# Fitting a minibinder to a helical face of a KaiC-like protein

A surface that mixes oily and polar groups poses a chemical problem: a binder must cover the hydrocarbon without stripping water from charges and amides that it cannot then pair. The site here was such a surface, a helical face where leucine, isoleucine and phenylalanine lay among lysine, aspartate and asparagine. It belonged to a KaiC-like domain-containing protein from Methanomicrobiaceae, of which the sequence shown may be a single domain.

Target: MASIDEILAGGDAGLVVLAETSAEVFQDCTPDLVRKLTEKEYNVVIITINNPSTILKKSYIKSGIDVEKVFFIDSITKYALGGLPEDKDESMYFINQPGSLTDIGIELNKSFARLGGQKVCVIIDSINTMLIYTPSQTLIKFIHFLSNKLRLLHYLGVYICINGSIDPLLTNQLKSLSDEFIKL

Starting binder, 63 residues in two helices: GGEEGEEEEEEEEMKYLRRKYYEAFNEYNKVNDKLMKTSSKEDAKEYLRQKEQILIDWLKVVQ

Backbone model:
Amino acid sequence: MASIDEILAGGDAGLVVLAETSAEVFQDCTPDLVRKLTEKEYNVVIITINNPSTILKKSYIKSGIDVEKVFFIDSITKYALGGLPEDKDESMYFINQPGSLTDIGIELNKSFARLGGQKVCVIIDSINTMLIYTPSQTLIKFIHFLSNKLRLLHYLGVYICINGSIDPLLTNQLKSLSDEFIKL
Amino acid sequence: GGEEGEEEEEEEEMKYLRRKYYEAFNEYNKVNDKLMKTSSKEDAKEYLRQKEQILIDWLKVVQ
Repeated sequence: MASIDEILAGGDAGLVVLAETSAEVFQDCTPDLVRKLTEKEYNVVIITINNPSTILKKSYIKSGIDVEKVFFIDSITKYALGGLPEDKDESMYFINQPGSLTDIGIELNKSFARLGGQKVCVIIDSINTMLIYTPSQTLIKFIHFLSNKLRLLHYLGVYICINGSIDPLLTNQLKSLSDEFIKL
Repeated sequence: GGEEGEEEEEEEEMKYLRRKYYEAFNEYNKVNDKLMKTSSKEDAKEYLRQKEQILIDWLKVVQ
């Protein structure tokens, strides 16, 4: 089984990784991942449903992460607050509601256009939280479409899921769409 | 005042972008379904080309 360190050491582009974490570390698994990516010169575009982007960014700053390379597609904050947070900044792109895969796809394309020619990693935080708002078959089609776009662009994708929390059939579909499966 | 005009313009651009996304996403999935069902090597090559072109065209919409 490959690790994220081995994937990054290989210098591979155009890979899609399904990254499994446990419920115990789920809330804290992204800072180490994001730090490793930014240290390898990746721009990180993180689609967050579970955590508001303002909370994640504060955590990343506290962890010493190079946040100038980190951008957020935040699908939960506007839904939860009914408006934009006062501590937003230019790295944060807010989607009206978490089930709007169309709008997430649009913001991703805008990010890809802006970051063209650079190393990019897209993180989904998380598959589990997307399933709260999106039917599984719709999500699978979205992941398939996204994954092949990342491969075409030679970008890295890391999709986070919680061990044992997803129907085994759906897990197998996600694994079949992925190039690597790792544990965080 | 002027902010209302800017909001209407952004809303119209988002309607356009949503339509373009929906068209690309649905066409991609249709072609992929055909690829998964075909036994013809020549048709499979054409469907693969079409999938790639759909992705390229969608990326260009925001550039």

All structures and binding effects here were computed and should not be taken as experimental findings. Each round made one substitution in the working design, the best binder up to that point, and was judged against it.

## 1. Val62Thr

Val62, near the end of the binder's second helix, lay against the target's Asn109 and Lys110. Under Val62Thr, predicted binding was far better, and the variant became the working design.

Thr62 lost contact with Lys110 but stayed against Asn109 and formed a hydrogen bond to its backbone. Elsewhere, the binder's Tyr28 gained contact with the target's His144. Threonine is shaped like valine, with a hydroxyl in place of one methyl, so it probably added a polar anchor without needing more room.

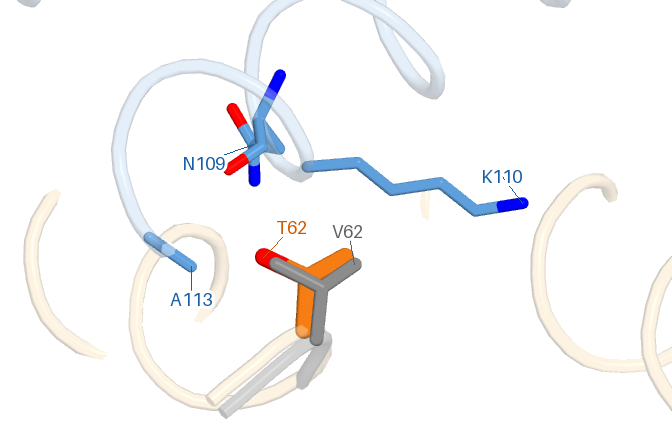
Val62Thr beside the target's Asn109, Lys110 and Ala113, with the old side chain gray, the new one orange and target residues blue. Dashes in these pictures mark polar contacts in a single prediction; the text follows the consensus of the predictions, so the two can differ.

## 2. Arg18His

Arg18, in the binder's first helix, rested on the target's Thr102 and Ile106 and formed a salt bridge with Asp103. The predicted consequence of Arg18His was greatly weakened binding, and arginine stayed.

The variant could not be placed reliably on the target. Histidine is shorter and mostly uncharged, so it probably could not replace arginine's pairing with the aspartate.

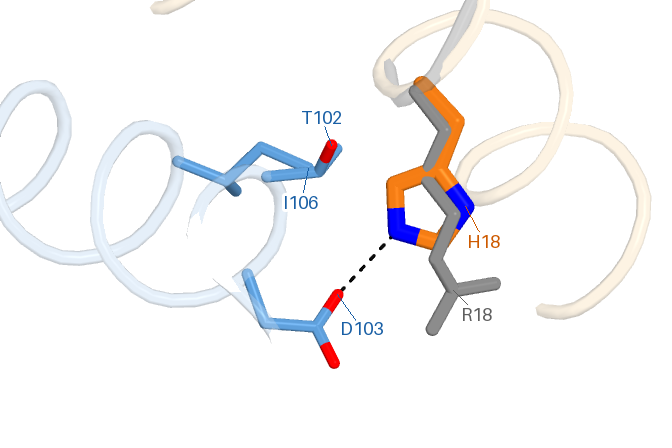
Arg18His near the target's Thr102, Asp103 and Ile106.

## 3. Thr62His

The binder's Thr62 touched the target's Asn109 and hydrogen-bonded to its backbone. In the model, Thr62His seemed to hurt binding, so threonine was retained.

His62 touched Asn109 and Lys110 and made a hydrogen bond to the Asn109 side chain, but the backbone bond was gone. Valine had also touched Lys110 and lacked that bond, which suggested that the backbone was the more valuable partner.

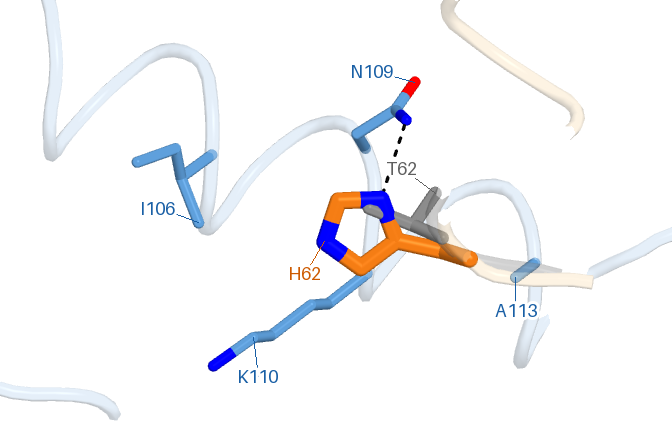
Thr62His with the target's Ile106, Asn109, Lys110 and Ala113.

## 4. Tyr28Glu

Tyr28, in the binder's first helix, leaned on the target's His144 and Phe145 and hydrogen-bonded to Asn148. Predicted binding with Tyr28Glu worsened sharply, and the substitution was dropped.

No dependable bound structure emerged. Glutamate may have failed because it removed the aromatic surface and brought a charge, costly to dehydrate, next to Phe145.

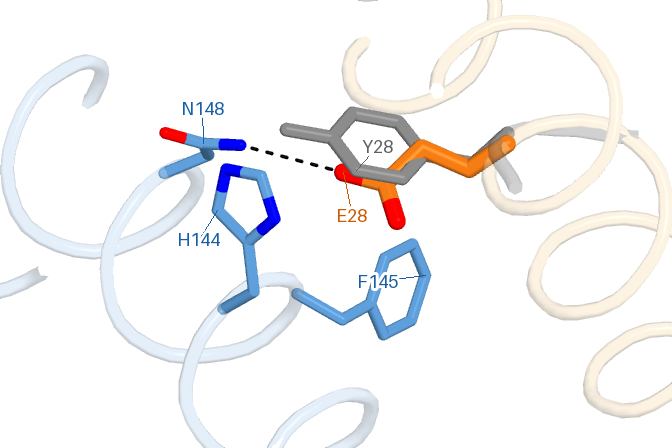
Tyr28Glu near the target's His144, Phe145 and Asn148.

## 5. Tyr28Gln

The same binder tyrosine, with its contacts to the target's His144, Phe145 and Asn148, was next exchanged for a neutral amide. Tyr28Gln seemed to diminish predicted affinity severely, and tyrosine remained.

The binding geometry was again uncertain. Glutamine is uncharged and can form hydrogen bonds, so charge alone was unlikely to explain the glutamate result. Both replacements lacked tyrosine's ring and reach.

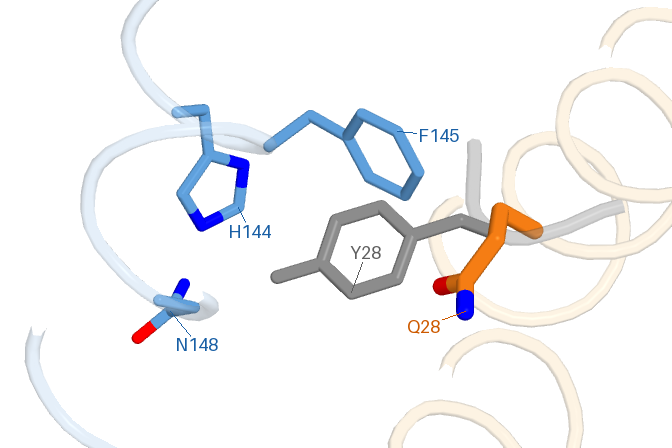
Tyr28Gln laid onto the earlier design's pose, beside the target's His144, Phe145 and Asn148.

## 6. Tyr21Phe

Tyr21, in the binder's first helix, sat against the target's Thr102, Gly105 and Phe145. Under Tyr21Phe, computed binding was better, and this became the working design.

Phe21 kept those neighbours and also reached Leu101 and Phe142. The tyrosine hydroxyl had shown no hydrogen bond to the target, and removing it plausibly let the ring settle into this largely nonpolar hollow.

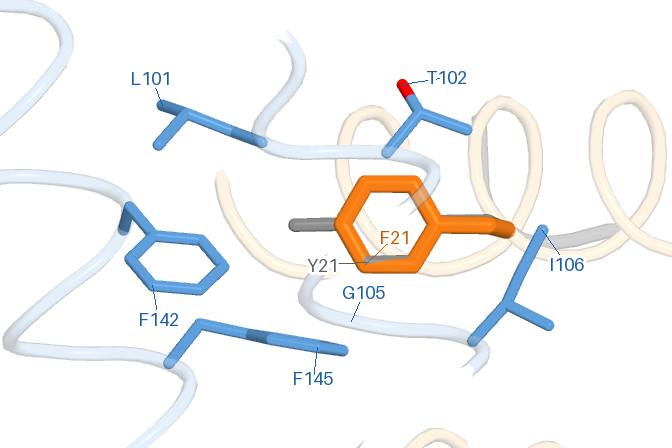
Tyr21Phe among the target's Leu101, Thr102, Gly105, Ile106, Phe142 and Phe145.

## 7. Leu59Asp

Leu59, in the binder's second helix, now contacted the target's Lys149 and Leu153. The modelled consequence of Leu59Asp was essentially preserved binding, and leucine stayed in place.

Asp59 formed a salt bridge with Lys149 but no longer touched Leu153. The ion pair may simply have offset the lost hydrophobic contact.

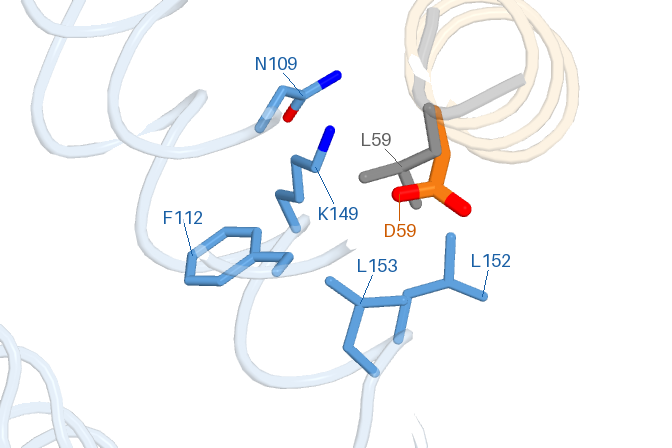
Leu59Asp near the target's Phe112, Lys149, Leu152 and Leu153.

## 8. Tyr28Gln

Glutamine was tried at binder position 28 in the design that now carried Phe21. Tyr28 still met the target's His144 and Phe145 and hydrogen-bonded to Asn148. The prediction was that Tyr28Gln hurt binding badly, and it was discarded.

As before, no trustworthy placement was found. The improvement at position 21 apparently could not compensate for losing this ring.

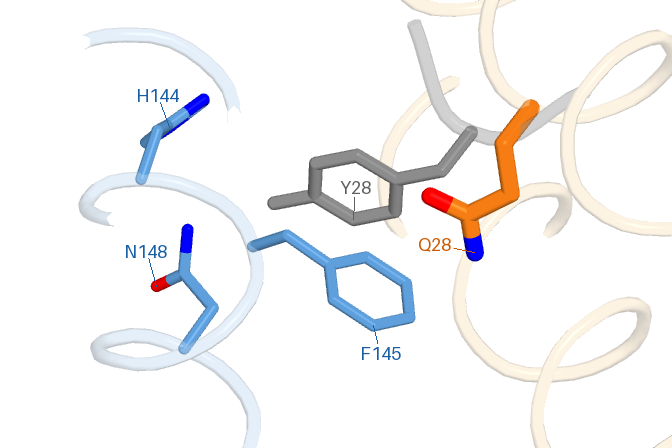
Tyr28Gln superimposed on the earlier design's pose, with the target's His144, Phe145 and Asn148.

## 9. Arg18Tyr

The binder's Arg18 still lay across the target's Thr102 and Ile106, paired with Asp103. Computed binding with Arg18Tyr worsened greatly, so arginine was kept.

The model gave no credible arrangement of the complex. Tyrosine offered more bulk than histidine, yet neither ring supplied a flexible chain ending in a dependable positive charge, which was probably what this position needed.

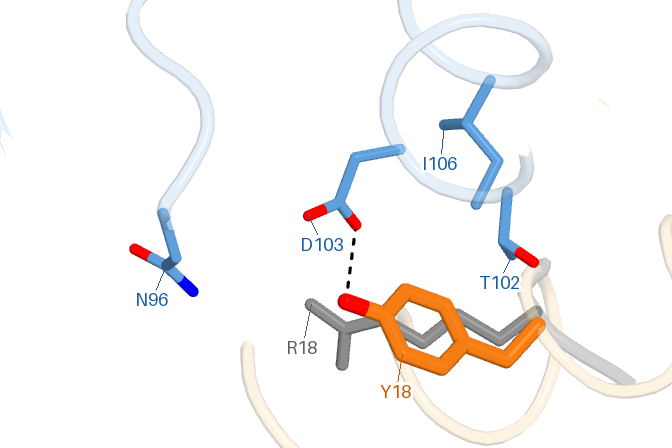
Arg18Tyr near the target's Asn96, Thr102, Asp103 and Ile106.

## 10. Leu59His

The binder's Leu59, lying against the target's Lys149 and Leu153, was replaced by histidine. Leu59His seemed to enhance predicted affinity and was carried into the working design.

His59 touched the same residues, so the contacts did not explain the gain. A polar ring might suit a spot between a lysine and a leucine, and unlike aspartate it still reached Leu153.

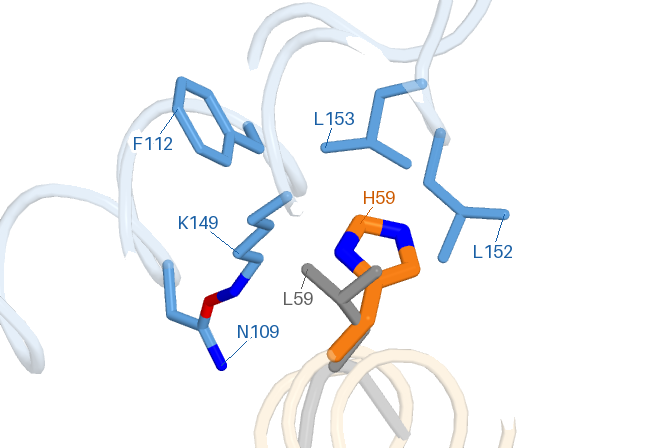
Leu59His near the target's Phe112, Lys149, Leu152 and Leu153.

## 11. Asp43Asn

Asp43, in the binder's second helix, had no lasting contact with the target. Under Asp43Asn, predicted binding was practically unaffected, and the working design stood.

Asn43 made no stable contact either. A charge this far from the interface apparently mattered little.

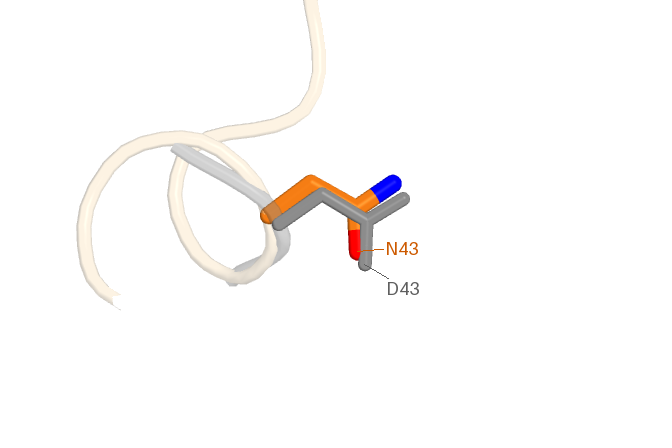
Asp43Asn, with no target residue close enough to draw.

## 12. Gly1Asn

Gly1, in the loop at the binder's amino terminus, did not engage the target. The computed consequence of Gly1Asn was roughly preserved binding, and it was not adopted.

Asn1 also stayed clear, presumably leaving its amide to the solvent.

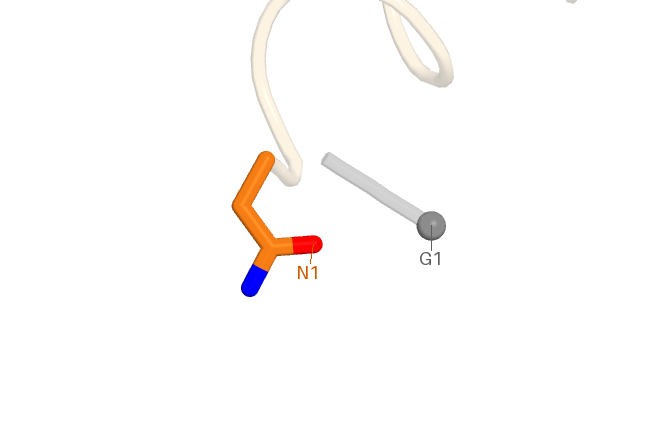
Gly1Asn, with the old binder laid onto the new pose and no target residue near enough to show.

## 13. Tyr22Arg

Tyr22, next to Phe21 in the binder's first helix, made no consistent contact with the target. Tyr22Arg looked neutral for predicted binding, and tyrosine stayed.

Arg22 only grazed the target's Thr102, probably too lightly to count. Adjacent helix residues point about 100 degrees apart, so neighbours in sequence can have very different roles.

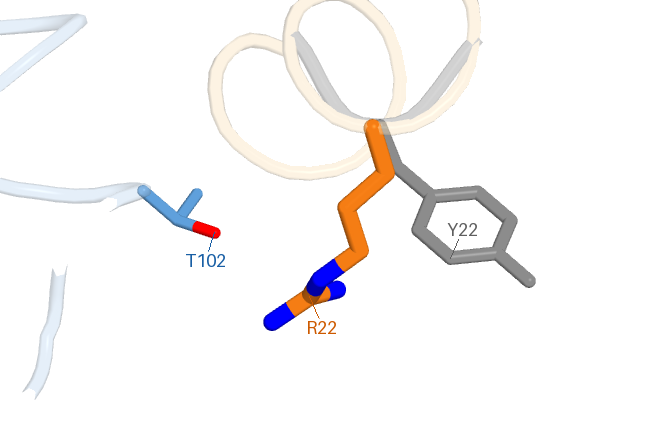
Tyr22Arg beside the target's Thr102.

## 14. Glu52Lys

Glu52, in the binder's second helix, rested against the target's Leu152. Modelled binding with Glu52Lys held about level, and glutamate was retained.

Lys52 touched Leu152 as well. Since reversing the charge made little difference, the contact probably relied on the methylene groups that both side chains share.

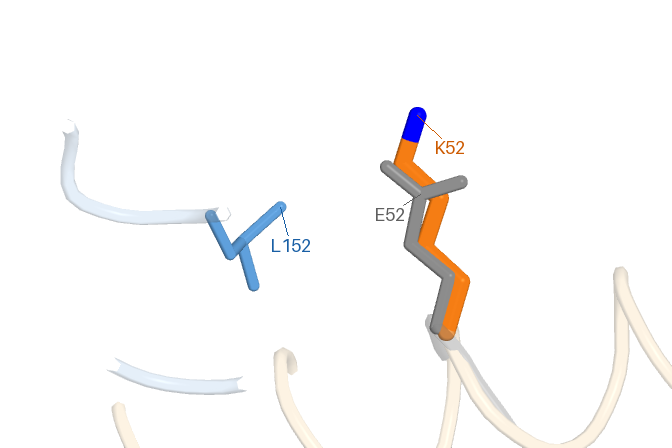
Glu52Lys beside the target's Leu152.

## 15. Phe21Met

The binder's Phe21 at this stage contacted the target's Thr102, Gly105, Phe142 and Phe145. Phe21Met seemed to leave predicted affinity intact, and the working design kept phenylalanine.

Met21 lost Phe142 but held the rest, while the binder's Ala24 gained contact with Phe145. Together with the tyrosine result, this suggested that the hollow favored nonpolar bulk without strictly requiring a ring.

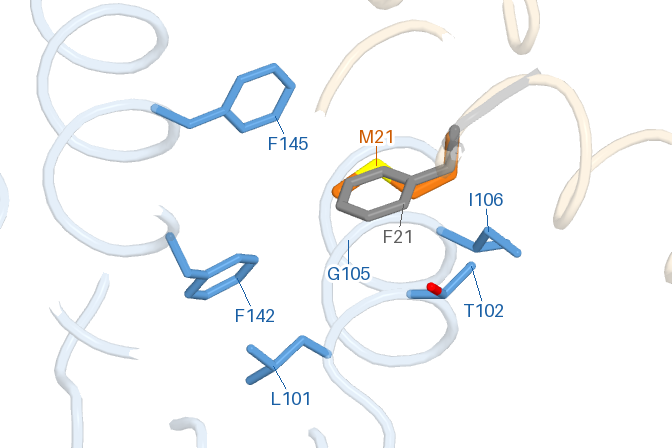
Phe21Met among the target's Leu101, Thr102, Gly105, Ile106, Phe142 and Phe145.

## 16. Glu12Lys

Glu12, in the binder's first helix, had no persistent partner on the target. Under Glu12Lys, computed binding was about the same, and the substitution was left out.

Lys12 found no partner either, which likely explained the indifference to charge.

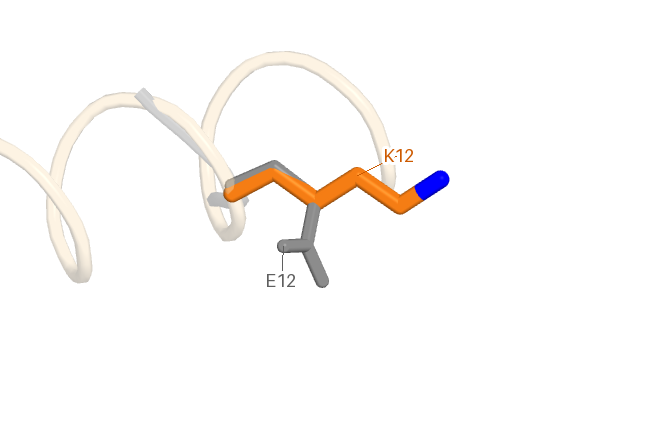
Glu12Lys, with no target residue within drawing range.

## 17. Leu55Pro

Leu55, within the binder's second helix, pressed against the target's Phe145, Asn148 and Lys149. The predicted consequence of Leu55Pro was much weakened binding, and leucine was kept.

The variant had no convincing bound position. Proline lacks the backbone NH needed for helical hydrogen bonding and has less reach than leucine. Either a distorted helix or lost packing could have been responsible, and this round did not separate them.

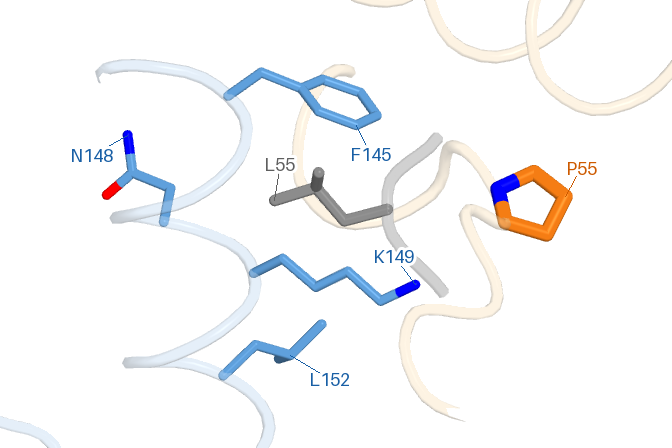
Leu55Pro laid onto the earlier design's pose, near the target's Phe145, Asn148, Lys149 and Leu152.

## What the target favored

The best design overall came from round 10 and carried Tyr21Phe, Leu59His and Val62Thr. Its interface was modelled with confidence, and its predicted binding was far better than that of the starting binder.

Final binder: GGEEGEEEEEEEEMKYLRRKFYEAFNEYNKVNDKLMKTSSKEDAKEYLRQKEQILIDWHKVTQ

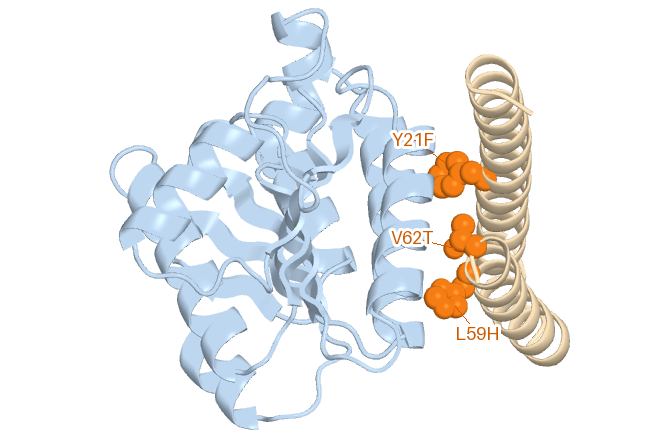
The final complex, with the target pale blue, the binder pale orange and the side chains that differ from the start as orange spheres.

The predictions favored a nonpolar centre around the target's Phe145, with well-placed polar partners at its edges. On the binder's first helix, that meant arginine at 18 to pair with the target's Asp103, phenylalanine or methionine at 21 over Gly105 and Phe145, and tyrosine at 28 to meet His144, Phe145 and Asn148.

On the second helix, they favored keeping leucine at 55 and placing histidine at 59, against the target's Lys149 and Leu153. The largest predicted gain came from a small hydroxyl side chain, threonine, at 62, which in the final model hydrogen-bonded to both the backbone and side chain of the target's Asn109.

Other contacts went untested. The binder's Met14 and Leu17 covered the target's Ile106, Phe25 lay on Lys141, Phe142 and Phe145, and Trp58 spanned Ile106, Phe145 and Lys149 while hydrogen-bonding to Asn109. Binder positions 1, 12, 22, 43 and 52 tolerated the substitutions tried but offered no clear gain.

The predictions argued most strongly against histidine or tyrosine at 18, glutamate or glutamine at 28, and proline at 55. They also disfavored tyrosine's hydroxyl at 21, and side chains at 62 that missed the backbone of the target's Asn109.